# A helical minibinder on alkyl hydroperoxide reductase

The surface this binder covers on alkyl hydroperoxide reductase, an enzyme from Pseudomonadota, is formed by the start of a helix, the nearby N-terminus, a little strand and two flanking loops. One loop is acidic, while the other presents an arginine and a glutamine. The binder is a 69-residue protein that lays two helices across this site.

Target sequence: MVALNTPVCDFGWKAVDFDLIGVDGKRYTLADVRGENGLLVMFICNHCPYVKAVLDRIIRDARELQAYGIGSVAIMSNDPADYPEDSFENMQRIAREKNFPFPYLWDETQEVAKSYGAVCTPDFFGFNKDLELQYRGRLDASGRQPAPPDARRELFEAMVQIAQTGQGPRDQTPSIGCSIKWREPQ

Starting binder: SAEAAIRAKRRKMEDRIAFGREVYGEFIEAARRAGDRDAEREFERELREWVRDAEEHYEAWLREFRRRQ

In silico complex, binder last:
């Protein structure tokens, strides 16, 4: 396992649809999760220290973004073979314990992660109302470190801008996270 | 071979432990510099759990692997 930085935002890239089971036992598509003004798709997992360090801030931002018409969805794509904390049961547990304000979906085949070009957890994809990619940056400057009290909320500000203008900021800083745990070929 | 499979799985456990020590070590040091003792203690606890979980996973895998040989 390694830490990876996310690639540069491919502005205008269209979100790929999916059909994944969530922790609540329901299935979700883009139509189910998109907001009237945009969508935040984030690849996370249960075990990753980078995700754990920022999870409460992710939840805060996603909850506040609802007021701007931004839907959110979290997707877990790791093979749990070496990381049993990433099991579906543990996805259910953490979503309940943290009161996730968004669906938490299981990408068991990893095809959704592949189609998005997700590389690590957390990996954030910010889409406008037309489902065109406008943000592929980090949550904030703190990342894996404790946030300063006045840390600028880079993802939140970008998603608000996307909701209001349809376009993200041109200057974005990559996210850093644990490499996605791909299934080995058969 | 069985020995090769065990060596490979043990290396995965060792790599996971080393990664956790590196990442949580950075989190702990940053919390210390910030004077955030609660965060420092939380990251120390998380590192202990990370190491224990890695070791327990390997041991459980090894027991099952040996039963099937």

All structures and changes in binding described here are computational predictions, and none has been checked by measurement.

At the outset, the binder's first helix sets F19 against target M1, V2 and C178, and V23, Y24 and F27 around target P49 and Y50. Binder K9, K12 and R16 face the acidic loop at target D82, while E26 and A30 meet target R144 and Q145. From the second helix, W50 touches target M1, H47 and P49, and H57 reaches the acidic loop. Each variant is built on the working design, the best so far, and compared with it.

## The central patch and the R144 loop

With F27H in the first helix, predicted affinity is far lower. The phenylalanine lies against target P49, Y50 and R144, whereas the histidine variant cannot be placed on the target with any confidence. A smaller, more polar ring is probably a poor cover for these proline and tyrosine surfaces. F27 stays.

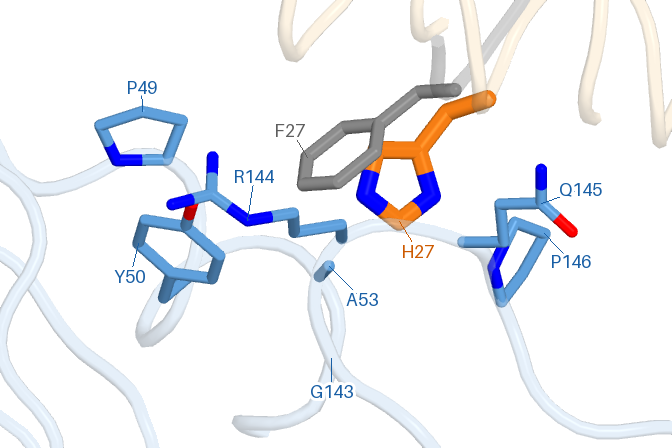
F27H beside target P49, Y50 and R144, with the old side chain gray, the new one orange and target residues blue, as in all the close-ups. The close-ups each come from a single predicted structure, whose polar contacts are dashed; the description keeps to bonds found in a majority of the models.

F43Y, in the second helix, gives higher predicted affinity. The phenylalanine has no consistent contact with the target, but the tyrosine rests against target R144. Its hydroxyl adds reach and hydrogen-bonding capacity, which plausibly suit this polar loop. Y43 enters the working design.

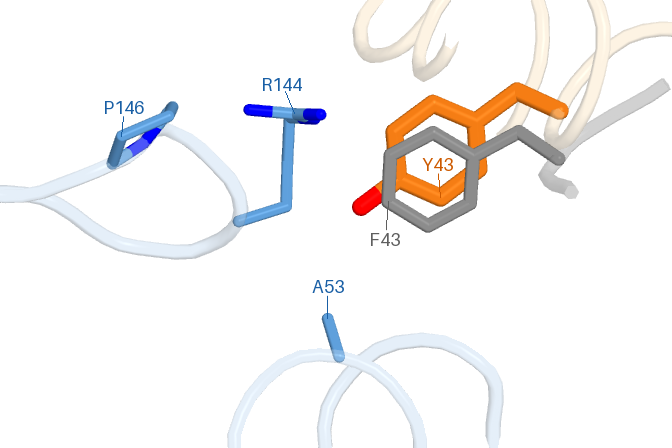
F43Y with target A53, R144 and P146.

## The N-terminus and the rim

Predicted affinity is lower when F19H and A30Q are made together in the first helix. Binder F19, here touching target M1, V2, A3 and C178, becomes a histidine that keeps only M1 and C178. Q30 trades the alanine's contact with target Q145 for a hydrogen bond to R144, and binder W50 picks up target Y83. Reduced nonpolar cover of the N-terminus could be the cost, but the two substitutions cannot be separated, and neither is kept.

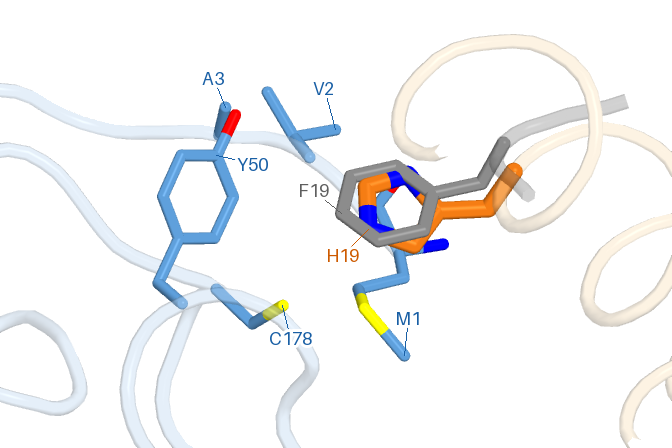
F19H near target M1, V2, A3 and C178.

Combining D36N, in the binder's connecting loop, with D53I, in its second helix, makes predicted affinity higher. Residue 36 only grazes target P146 in either form. Binder D53 has no persistent contact here, though it lies near target E85 in the starting model, and the isoleucine settles against that glutamate. Binder Y24 also gains a hydrogen bond to target K52. Replacing an acid near another acid with a neutral packing surface makes chemical sense, although either substitution could be responsible. Both are carried forward.

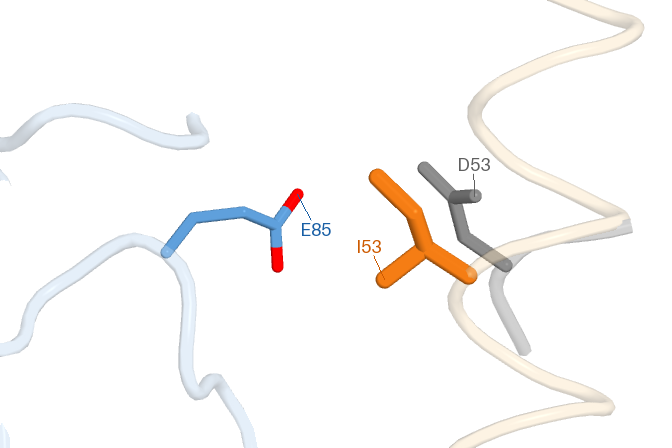
D53I opposite target E85.

## Around target K52 and A53

E46D shortens an acidic side chain in the second helix, and predicted affinity is lower. The glutamate just brushes target K52, while the aspartate makes no lasting contact, and the bond from binder Y24 to K52 disappears. Since the charge is unchanged, reach may be what matters, though the lost contact is a slender one. E46 is retained.

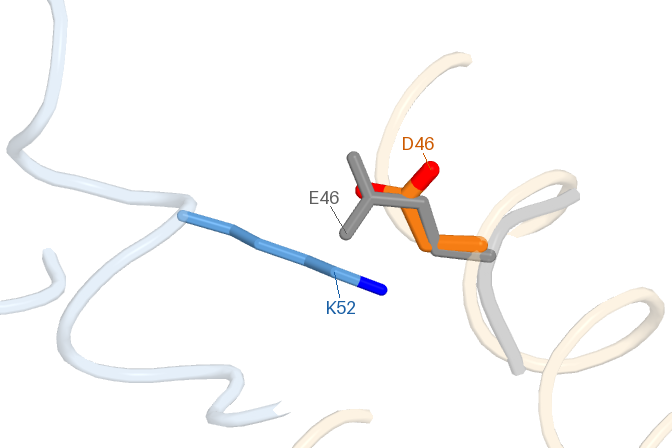
E46D next to target K52.

The substitution Y43R leaves predicted affinity far lower. In the current working design, the tyrosine hydrogen-bonds to the backbone of target R144; the arginine lies against target A53 instead. Binder F27 also exchanges R144 for A53, Y24 loses its bond to target K52, and R16 loses a salt bridge that the working design makes with target E85. A positive charge near target R144 and K52 may be unsettling the wider interface. The tyrosine remains.

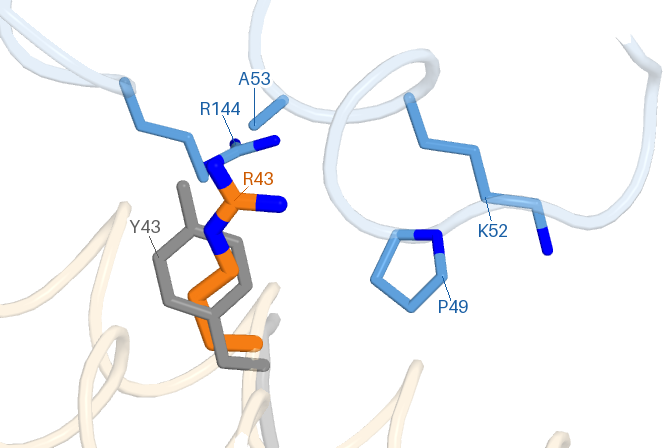
Y43R among target P49, K52, A53 and R144.

Reversing a charge with E46K leaves predicted affinity about the same. The lysine gives up the glutamate's faint touch on target K52 and finds no regular partner. Elsewhere, binder E26 bonds to target Q145 and F27 gains A53 and Q145, while the hydrogen bonds from binder Y24 and Y43 are lost. These changes may offset one another, and a negative charge at position 46 appears dispensable. The working design is unchanged.

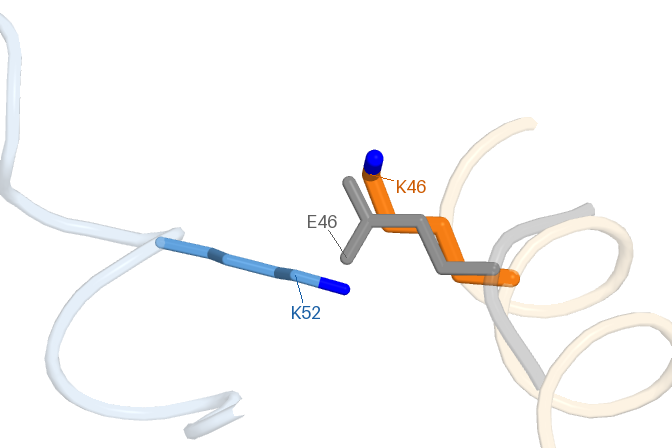
E46K next to target K52.

For Y43F with E55R, both in the second helix, predicted affinity is lower. The phenylalanine still touches target R144 but has no hydroxyl to bond to its backbone, and binder Y24 again loses target K52. Position 55 engages the target in neither form. The result agrees with the earlier preference for tyrosine at 43, although E55R may contribute. Neither is adopted.

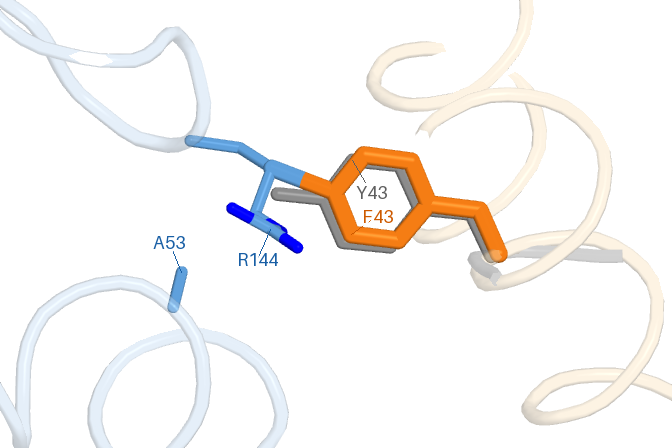
Y43F with target A53 and R144.

## The acidic loop and the neighboring nonpolar surface

K9R and R16H, a pair in the first helix, yield lower predicted affinity. Position 9 keeps its salt bridge to target D82. Binder R16 hydrogen-bonds to the backbone of D82, lies against Y83 and pairs with E85, whereas the histidine retains only the Y83 contact. The short, mostly neutral histidine is the likelier cause, though it is not tested alone. The Y24 bond to target K52 goes too, but it also vanishes with E46K at no net predicted cost, so it explains little. Both substitutions are dropped.

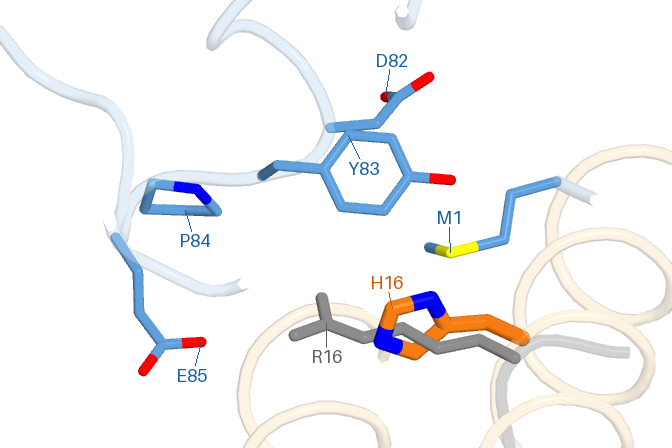
R16H near target D82, Y83 and E85.

Predicted affinity is lower with R16K plus H57Q. The lysine preserves the contacts with target Y83 and E85 but misses the D82 backbone, which arginine's broader guanidinium group reaches. In the second helix, H57 bonds to the backbone of target A81 and touches D82 and P84; the glutamine keeps P84 and bonds to E85 instead. Both positions thus let go of the loop's backbone, and either could account for the decline. Binder R16 and H57 stay.

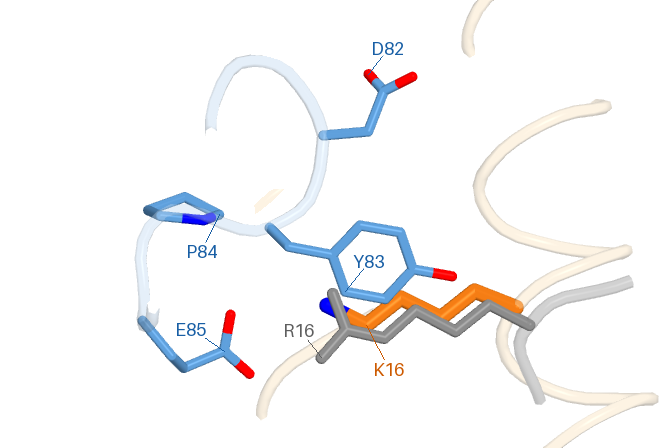
R16K with target D82, Y83, P84 and E85.

Pairing V23A with H57Q makes predicted affinity far lower. No reliable bound arrangement emerges, so the new contacts cannot be read. Binder V23 normally sits against target P49 and Y50, and trimming it to alanine would be expected to leave a gap there. H57Q still allows a modelled complex in the previous variant, which casts suspicion on V23A without isolating it. The pair is discarded.

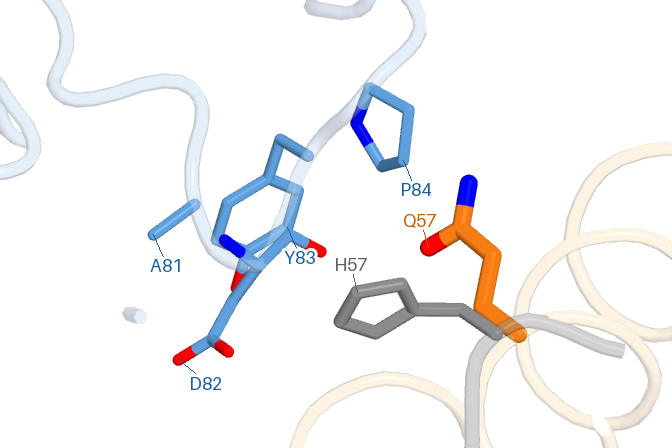
H57Q beside target A81, D82, Y83 and P84.

When R16H accompanies F27Y, predicted affinity is lower. The histidine touches target M1 and Y83 but lacks the arginine's polar links to D82 and E85. The tyrosine leaves target P49 and Y50, keeps R144, gains A53, Q145 and P146, and bonds to the backbone of G143. Binder Y24 and Y43 lose their hydrogen bonds. The new hydroxyl may draw the ring off the central patch, but with R16H present its own effect is unknown. Neither substitution is kept.

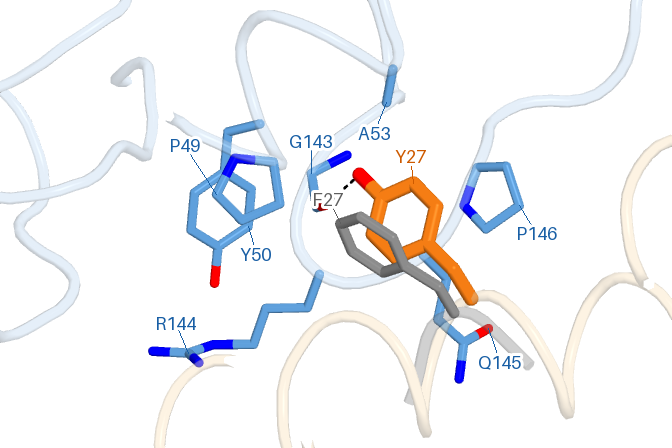
F27Y with target P49, Y50, A53 and the loop from G143 to P146.

R16W on its own results in lower predicted affinity. Tryptophan maintains contact with target Y83 but forms neither the D82 backbone bond nor the E85 salt bridge, and binder Y24 again releases target K52. Every replacement at position 16 keeps Y83 and loses the D82 bond, suggesting that arginine's polar end supplies something packing alone cannot. R16 is retained.

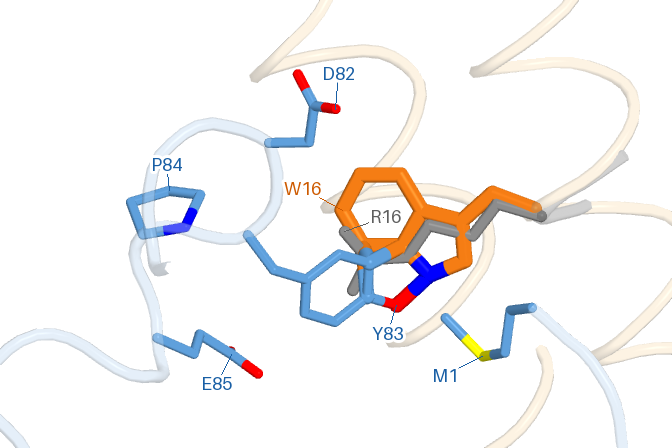
R16W near target D82, Y83 and E85.

Enlarging a first-helix ring through F19W gives lower predicted affinity. The tryptophan keeps target M1 and C178 and reaches P49 and Y50, but abandons V2 and A3; the Y24 bond is also absent. Histidine at this position loses the same N-terminal residues, so phenylalanine's shape may simply fit them best. F19 stays.

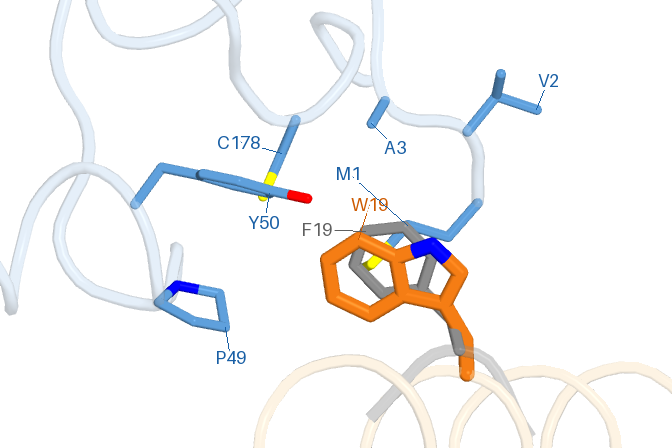
F19W among target M1, V2, A3, P49, Y50 and C178.

## Where the second helix meets the target

With E46W, predicted affinity is higher. Where the glutamate hardly reaches target K52, the indole lies against both K52 and A53. Binder E26 bonds to target Q145, and F27 gains A53 and Q145, while the K12 salt bridge to target D82 and the Y24 and Y43 hydrogen bonds are lost. Much of that rearrangement also occurs with E46K, so the likely advantage is the broad ring covering the alanine and the lysine's hydrocarbon stem. W46 joins the working design.

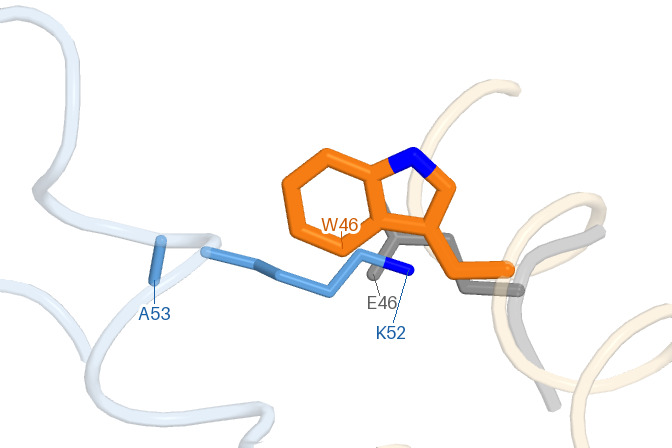
E46W with target K52 and A53.

W50F together with I53R produces far lower predicted affinity. Binder W50 spans target M1, H47 and P49, but phenylalanine only skims M1 and H47. R53 keeps the isoleucine's contact with target E85 and adds a salt bridge. Binder K12 regains target D82, and H57 gains P84 while losing the hydrogen bond it now makes to D82. The new salt bridges do not rescue the variant. Lost packing at position 50 is a plausible cause, though neither substitution is isolated, and both are set aside.

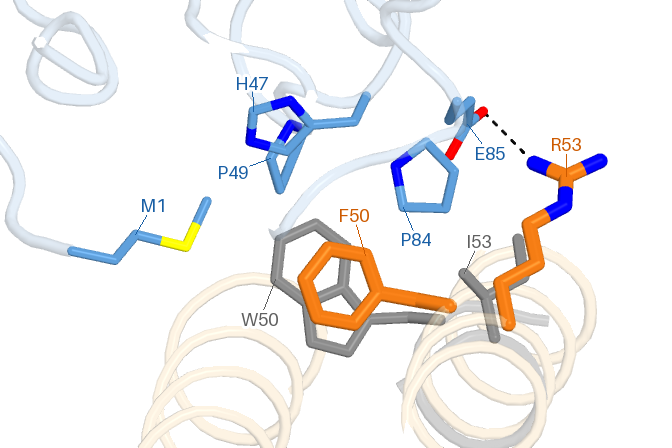
W50F and I53R with target M1, H47, P49, P84 and E85.

## What this surface asks of a binder

The best design overall carries D36N, F43Y, E46W and D53I. Its modelled interface is confident, and its predicted affinity is far higher than that of the starting binder.

Final binder: SAEAAIRAKRRKMEDRIAFGREVYGEFIEAARRAGNRDAEREYERWLREWVRIAEEHYEAWLREFRRRQ

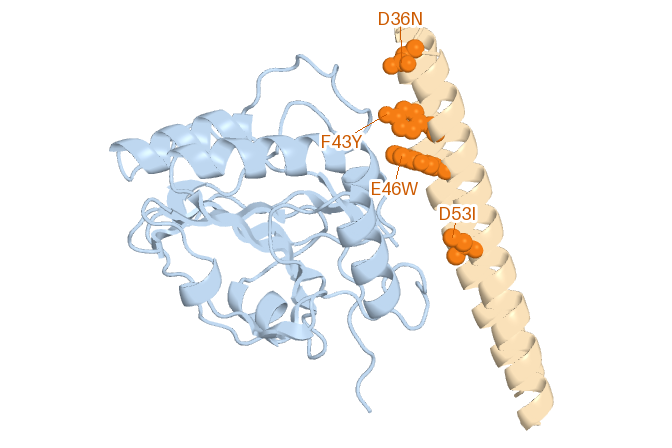
The final complex, with the target pale blue, the binder pale orange and the side chains that differ from the start shown as orange spheres.

The predictions favor a well-fitted nonpolar center. Binder V23, Y24, F27 and W50 surround target P49, with V23 and F27 also covering Y50, and phenylalanine at 19 fits target M1, V2 and C178. A broad aromatic at 46 suits target K52 and A53. Tyrosine is preferred at 43 when tested, although it has no steady contact in the final model.

Along the acidic loop, the models favor arginine at 16, bonded to the target's D82 backbone, with binder K9 and H57 also engaging D82. Neutral I53 beside target E85 is supported only in combination with N36. At the opposite edge, binder E26 and A30 meet target Q145.

The predictions argue most clearly against histidine at 27 and arginine at 43, and also against tryptophan at 16 or 19 and aspartate at 46. Shrinking V23 or W50 looks risky, though that evidence comes from paired substitutions. In these models, an extra hydrogen bond or salt bridge at the rim does not make up for a variant that loosens the central packing.